# Varying a minibinder against a SnoaL-like domain protein

The target was a SnoaL-like domain protein from Roseobacteraceae, possibly one domain of a longer chain.

Target sequence: MSDAIIQFFAAWGMEDAEARATSIRDSVAPAFHYLDPRTPEPISSFDDLVAYVAMYTQFAPGASAEVRNLSETSGHFRATVAFCMADGQVQMGQYFIECDTDNRPLRLIGFAGLGDPA

Its binding site combined a partly hydrophobic helix, the flanking loops and nearby strands. The binder was a 72-residue miniprotein that met this surface with two helices.

Starting design: NPNLTGRERRREALRRENDREFDRLVAEQRERLQAFARANPGNTEAYFAKFNEIPRELWATRLAMKRAVRAV

On the target, the helix supplied Asp48, Tyr52, Met55, Gln58 and Phe59, one loop supplied Arg38 and Glu41, and the strands supplied Met85, Gln89 and Gln91. All structures and effects on binding were computed rather than measured, reflecting how a structure prediction model rated each interface.

Each design was made from, and compared with, the best one so far, called the template. Mutations were always in the binder.

## Design 1: phenylalanine 48 to isoleucine, arginine 67 to proline

Computed binding went down with these mutations in helix 2. Binder Phe48 had covered target Met85, Gln89, Val90 and Gln91, whereas the smaller isoleucine only grazed the glutamines. Proline removed a faint contact with target Glu41 and may have strained the helix. Either change could have been responsible, and neither was kept.

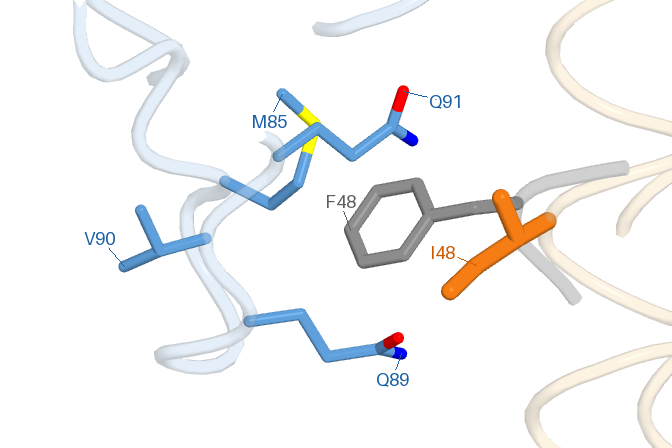
Phenylalanine 48 to isoleucine, with the old side chain gray, the new one orange, and target Met85, Gln89, Val90 and Gln91 blue. Each close-up shows one of several predicted models, with close polar atoms joined by dashes; the text counts only contacts that most of the models share.

## Design 2: arginine 30 to serine, threonine 44 to isoleucine

This pair underperformed the template in silico. In binder helix 1, serine preserved the hydrogen bond to the target's Gln58 backbone and the contact with its Phe59, but no longer reached its Pro61. In helix 2, Ile44 settled against target Gln89 while binder Tyr47 lost that contact, suggesting a mere exchange of packing.

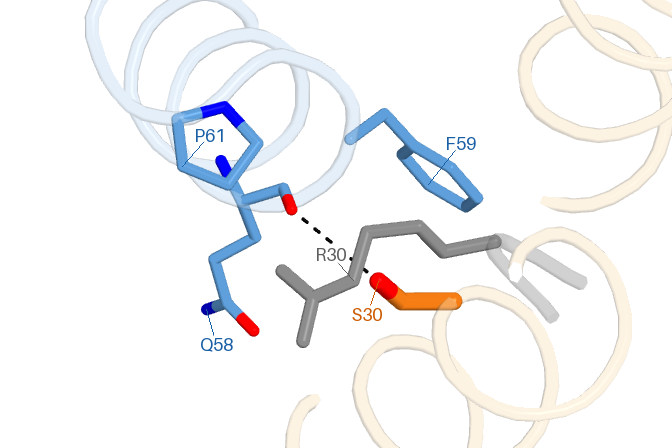
Arginine 30 to serine, beside target Gln58, Phe59 and Pro61.

## Design 3: phenylalanine 22 to valine, glutamine 29 to glycine

Predicted binding improved, and both helix 1 mutations entered the template. Their own contacts did not explain why: valine gave up phenylalanine's packing against target Met55, and position 29 still only brushed target Phe59. Elsewhere, binder Arg30 gained a hydrogen bond to the target's Phe59 backbone, and binder Asn52 and Arg56 added loop contacts, so the binder may have seated itself differently.

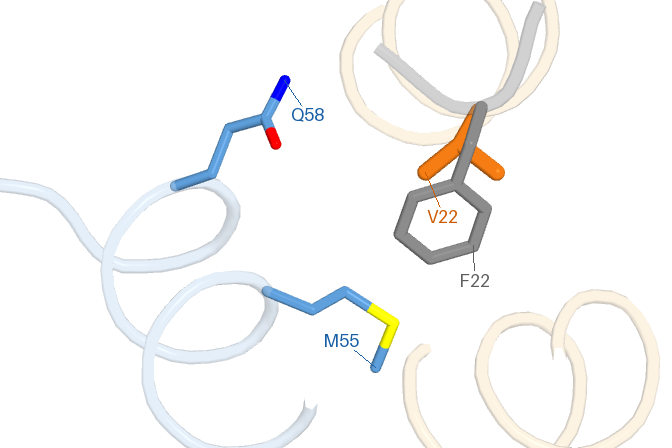
Phenylalanine 22 to valine, near target Met55 and Gln58.

## Design 4: tryptophan 59 to phenylalanine

The predicted effect of this single mutation was negative. From helix 2, binder Trp59 had bridged the target's loop and helix. Phenylalanine retained target Ile43, Tyr52 and Met55 but lost Thr39, Asp48 and Ala51, so in this template the smaller ring probably filled the space less well.

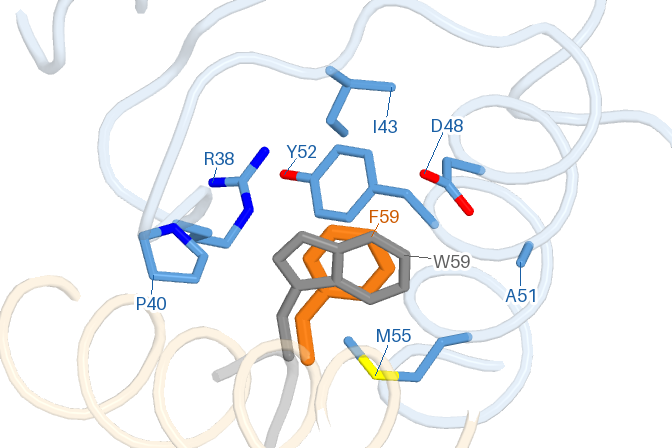
Tryptophan 59 to phenylalanine, among target Ile43, Asp48, Ala51, Tyr52 and Met55.

## Design 5: asparagine 52 to tyrosine

With tyrosine here, computed binding went down sharply. Binder Asn52, in helix 2, had hydrogen-bonded to target Arg38 and Gln91. Tyrosine lay against both and reached target Ala112, but made neither bond. The added bulk apparently could not replace a compact amide linking polar partners.

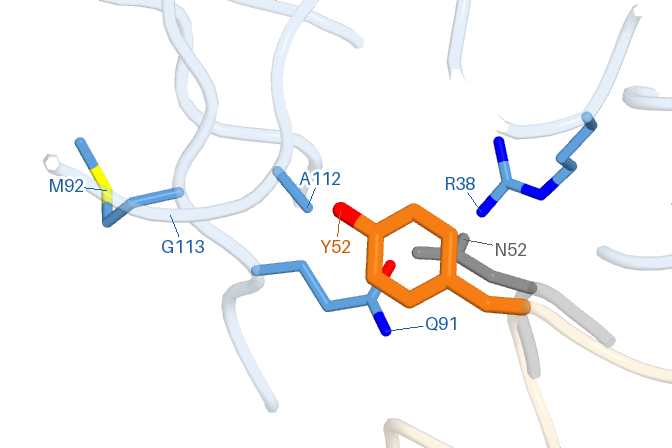
Asparagine 52 to tyrosine, with target Arg38, Gln91 and Ala112.

## Design 6: proline 55 to lysine, tryptophan 59 to leucine

This design was inferior by the score. In helix 2, binder Pro55 had rested on target Arg38 and Phe59, while lysine turned to target Tyr52 and Met55. Leucine kept only that same pair from tryptophan's broad footprint, and binder Asp23 lost its hydrogen bond to target Gln58. Poorer coverage of the loop was a plausible cause, shared by both mutations.

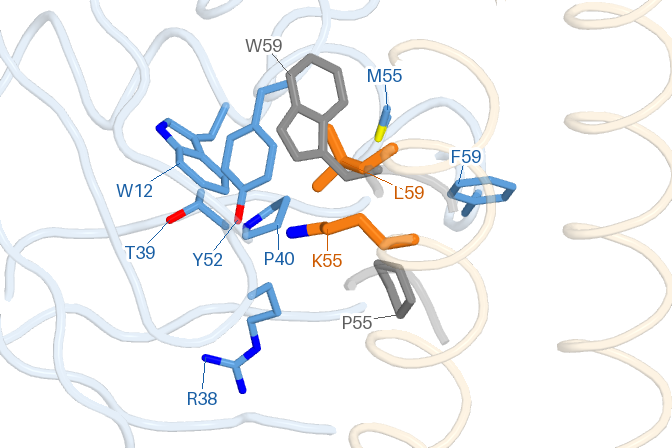
Proline 55 to lysine and tryptophan 59 to leucine, near target Arg38, Tyr52, Met55 and Phe59.

## Design 7: aspartate 23 to leucine, arginine 56 to methionine

Together these greatly reduced predicted binding. Binder Asp23 in helix 1 had hydrogen-bonded to target Gln58, and Arg56 in helix 2 to the backbone of target Pro37. The hydrophobic replacements made neither bond, and binder Arg30 also lost its bond to the target backbone. The combined polar losses probably mattered, though their shares could not be separated.

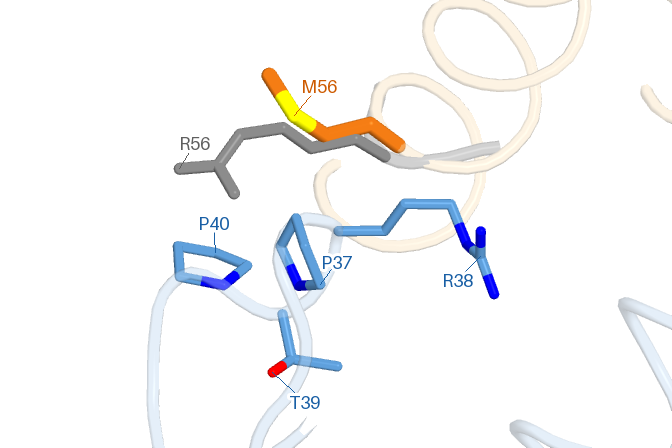
Arginine 56 to methionine, along target Pro37, Arg38, Thr39 and Pro40.

## Design 8: lysine 66 to leucine

Leucine outperformed lysine in silico and was carried forward. Late in helix 2, binder Lys66 had formed a salt bridge with target Asp48. Leucine instead met target Ala51, while binder Arg70 took over the bridge and binder Leu58 regained contact with target Phe59. The design thus appeared to add hydrophobic packing without sacrificing the charge pair.

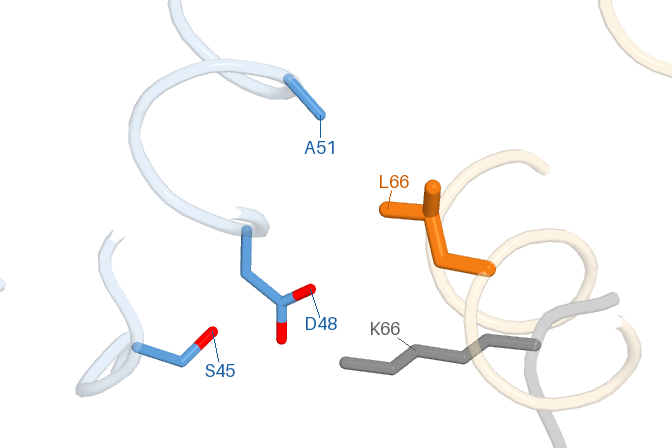
Lysine 66 to leucine, beside target Ser45, Asp48 and Ala51.

## Design 9: valine 22 to phenylalanine, proline 55 to alanine

The predicted effect was positive, making this the new template. The restored binder Phe22 lay against target Met55 and Gln58, where valine had hardly reached. Alanine kept proline's contacts with target Arg38 and Phe59, and probably suited the middle of a helix better. Either could have driven the gain, which came although binder Trp59 lost target Met55 and binder Leu66 lost target Ala51.

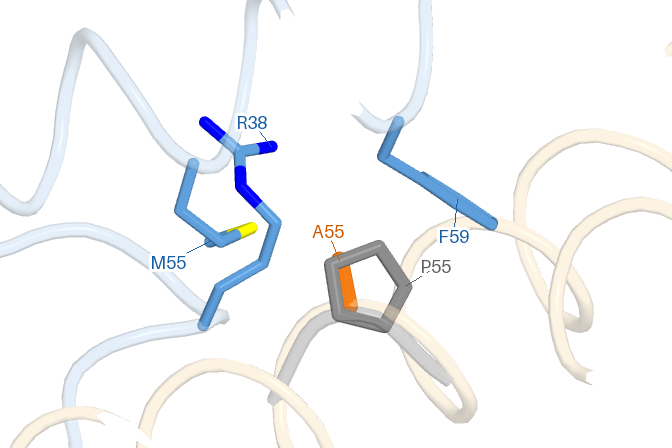
Proline 55 to alanine, with target Arg38, Met55 and Phe59.

## Design 10: glutamate 28 to alanine, leucine 63 to arginine

Predicted binding was essentially unchanged, so the template stayed. Binder position 28 had no lasting target contact in either form. In helix 2, Arg63 replaced leucine's marginal contacts with a salt bridge to target Asp48 and hydrogen bonds to the backbone of target Glu41 and Pro42. The cost of desolvating and ordering an arginine may have offset these bonds.

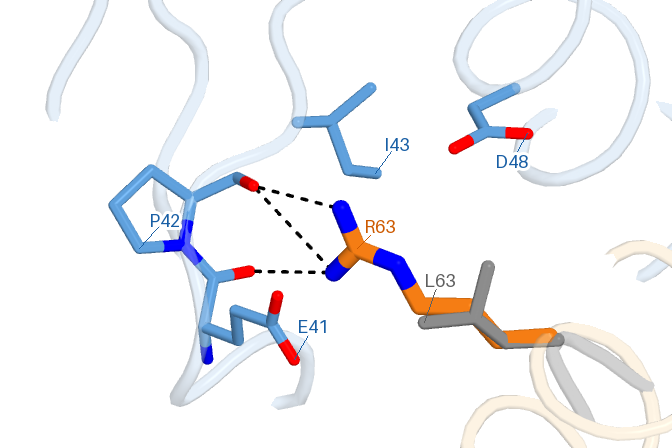
Leucine 63 to arginine, near target Glu41, Pro42 and Asp48.

## Design 11: phenylalanine 22 to tyrosine, alanine 55 to valine

By the score, this pair was about level with the template. Tyrosine preserved the ring's packing and added a hydrogen bond to target Gln58, while valine touched target Arg38 and Phe59 as alanine had. Both seemed to be conservative replacements, and neither was adopted.

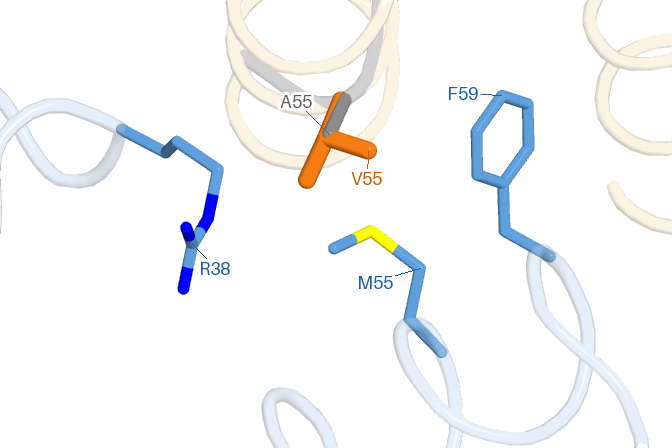
Alanine 55 to valine, beside target Arg38, Met55 and Phe59.

## Design 12: valine 26 to isoleucine, tryptophan 59 to phenylalanine

Computed binding held roughly steady, and the template was retained. Ile26 in binder helix 1 kept valine's contacts with target Gln58 and Phe59. The binder's new phenylalanine lost target Asp48 and Ala51 but gained Met55 and, unlike in design 4, held Thr39. Binder Ala60 and Leu63 also picked up target Pro40 and Asp48, respectively. These altered surroundings may have compensated for the smaller ring.

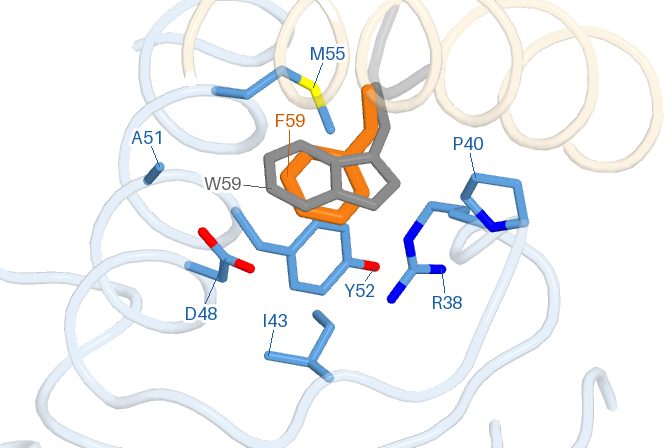
Tryptophan 59 to phenylalanine, with target Pro40, Ile43, Asp48, Tyr52 and Met55.

## Design 13: leucine 63 to isoleucine

The predicted effect was neutral, and leucine stayed. Isoleucine sat against target Asp48, whereas leucine had only skimmed that residue and target Glu41. A hydrocarbon side chain presumably had little to gain from this acidic patch.

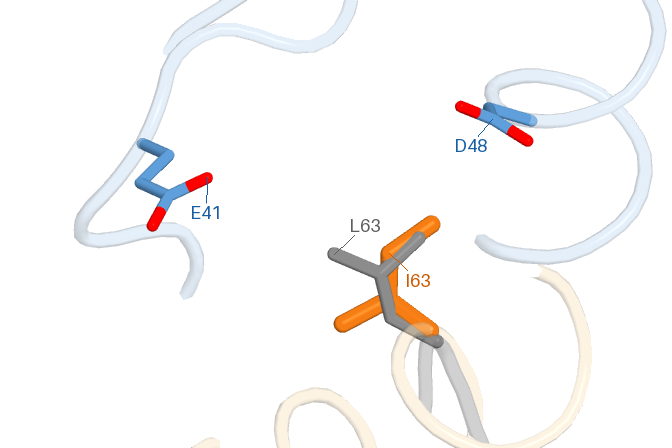
Leucine 63 to isoleucine, near target Glu41 and Asp48.

## Design 14: phenylalanine 22 to methionine, alanine 55 to valine

In silico, this design roughly matched the template and did not replace it. Methionine loosened the contacts with target Met55 and Gln58, while binder Val55 and Trp59 both gained packing against that Met55. The changes may have cancelled out, or each may have mattered little.

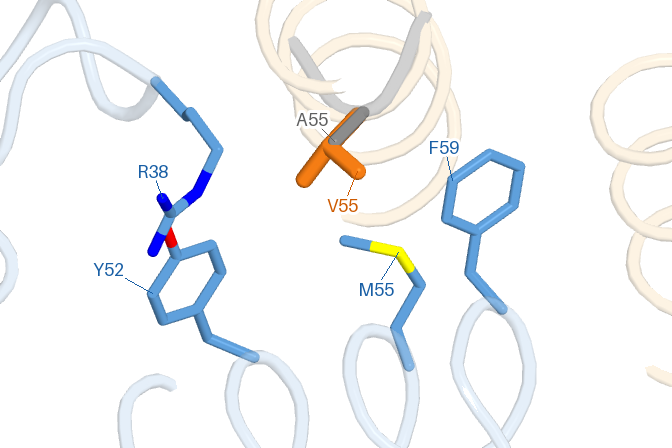
Alanine 55 to valine, among target Arg38, Tyr52, Met55 and Phe59.

## Design 15: isoleucine 54 to leucine

This swap left predicted binding about the same and was not kept. Both isomers reached from binder helix 2 to target Phe59, suggesting that hydrophobic contact there did not depend on where the side chain branched.

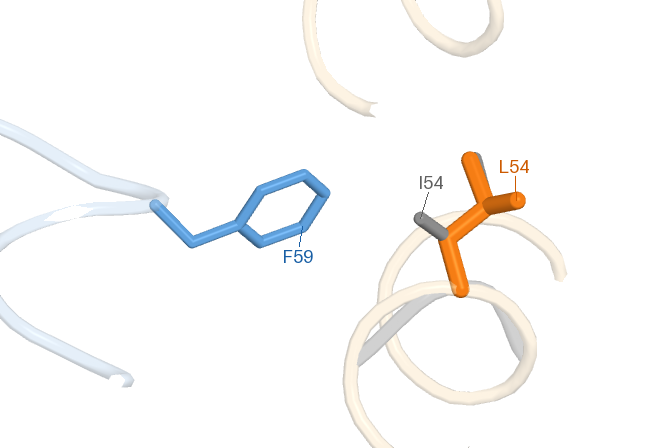
Isoleucine 54 to leucine, beside target Phe59.

## Design 16: arginine 20 to proline

Proline here reduced predicted binding. Contacts offered no explanation, since neither residue consistently touched the target. Proline lacks the backbone amide hydrogen that helices use, so it may have disturbed binder helix 1 just before the interface residues Phe22 and Asp23.

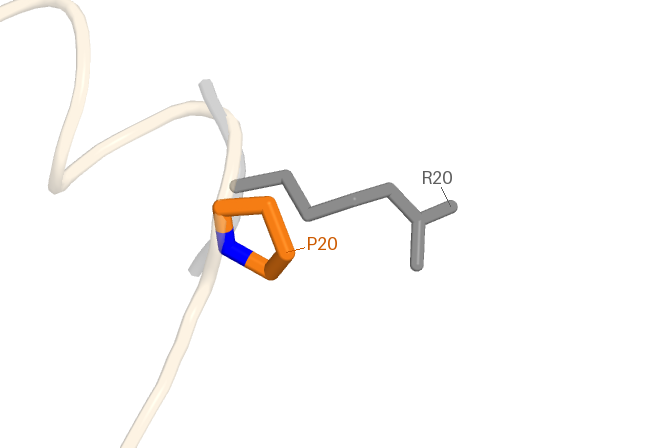
Arginine 20 to proline, with no target residue close enough to draw.

## Design 17: phenylalanine 48 to tyrosine, arginine 56 to tryptophan

Computed binding hardly moved, leaving the template in place. Tyrosine shifted from target Met85, Gln89 and Val90 toward Ala112 and Met92, hydrogen-bonding to the latter's backbone. Tryptophan gave up arginine's bond to target Pro37 but lay against target Arg38 and Pro40. Binder Asn52 also lost its bond to target Gln91. The new contacts plausibly balanced these losses.

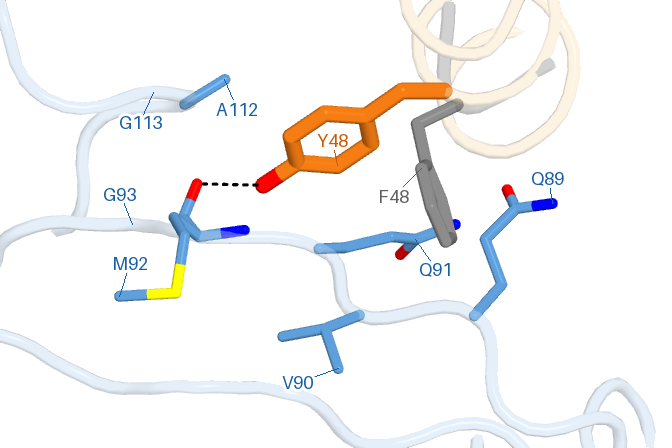
Phenylalanine 48 to tyrosine, with target Gln89, Gln91, Met92 and Ala112.

## Design 18: leucine 63 to proline, arginine 70 to lysine

The pair underperformed in silico and was dropped. Lysine moved the salt bridge from target Asp48 to Asp47, and proline made no stable target contact. Binder Leu58 lost target Met55, and binder Arg67 lost its bridge to target Glu41. Losses on both sides of the proline suggested a distorted helix 2, although lysine could also have contributed.

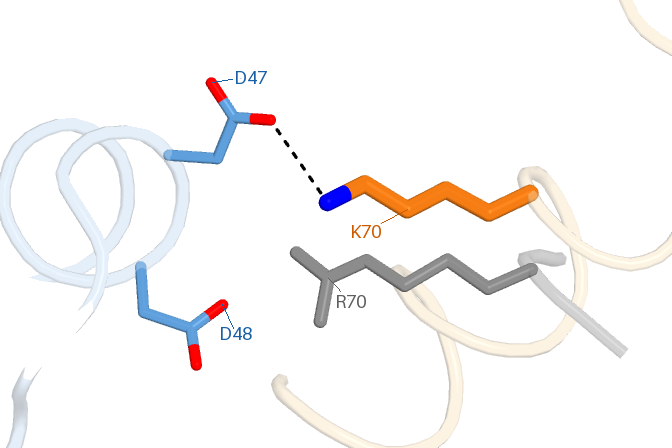
Arginine 70 to lysine, near target Asp47 and Asp48.

## The final template

Design 9 was the best overall, far superior to the start by the score and with a confidently predicted interface. It carried glutamine 29 to glycine, proline 55 to alanine and lysine 66 to leucine, position 22 having returned to phenylalanine.

Final sequence: NPNLTGRERRREALRRENDREFDRLVAEGRERLQAFARANPGNTEAYFAKFNEIARELWATRLAMLRAVRAV

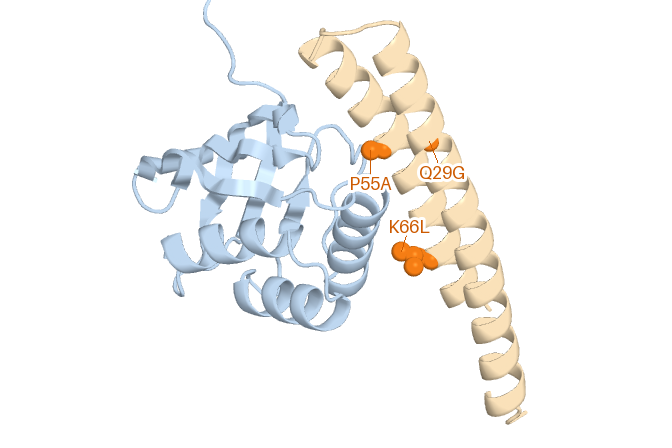
The final complex, with the target pale blue, the binder pale orange and side chains that differ from the start as orange spheres.

## What this target wanted from a binder

The predictions favored hydrophobic cover over target Met55 and Phe59, supplied by binder Phe22, Val26, Leu33, Phe51, Ile54, Ala55 and Leu58. Conservative changes were tolerated at binder positions 22, 26, 54 and 55. Aromatic rings were preferred at binder position 48, against the strands, and at 59, between loop and helix. Tryptophan was the safer choice at 59, since phenylalanine matched it in only one setting.

Among the binder's polar residues, the predictions most clearly favored a small amide at 52, facing target Arg38 and Gln91. Binder Asp23, Arg30 and Arg56 added hydrogen bonds but were changed only in paired mutations, and one such pair tolerated tryptophan at 56. Leucine was preferred to lysine at 66, with binder Arg67 and Arg70 pairing with target Glu41 and Asp48.

The predictions argued against tyrosine at binder position 52, against aliphatic replacements at 23 and 56 together, and against new helical prolines, even away from the interface. Extra contacts alone, as at position 63, did not ensure better computed binding.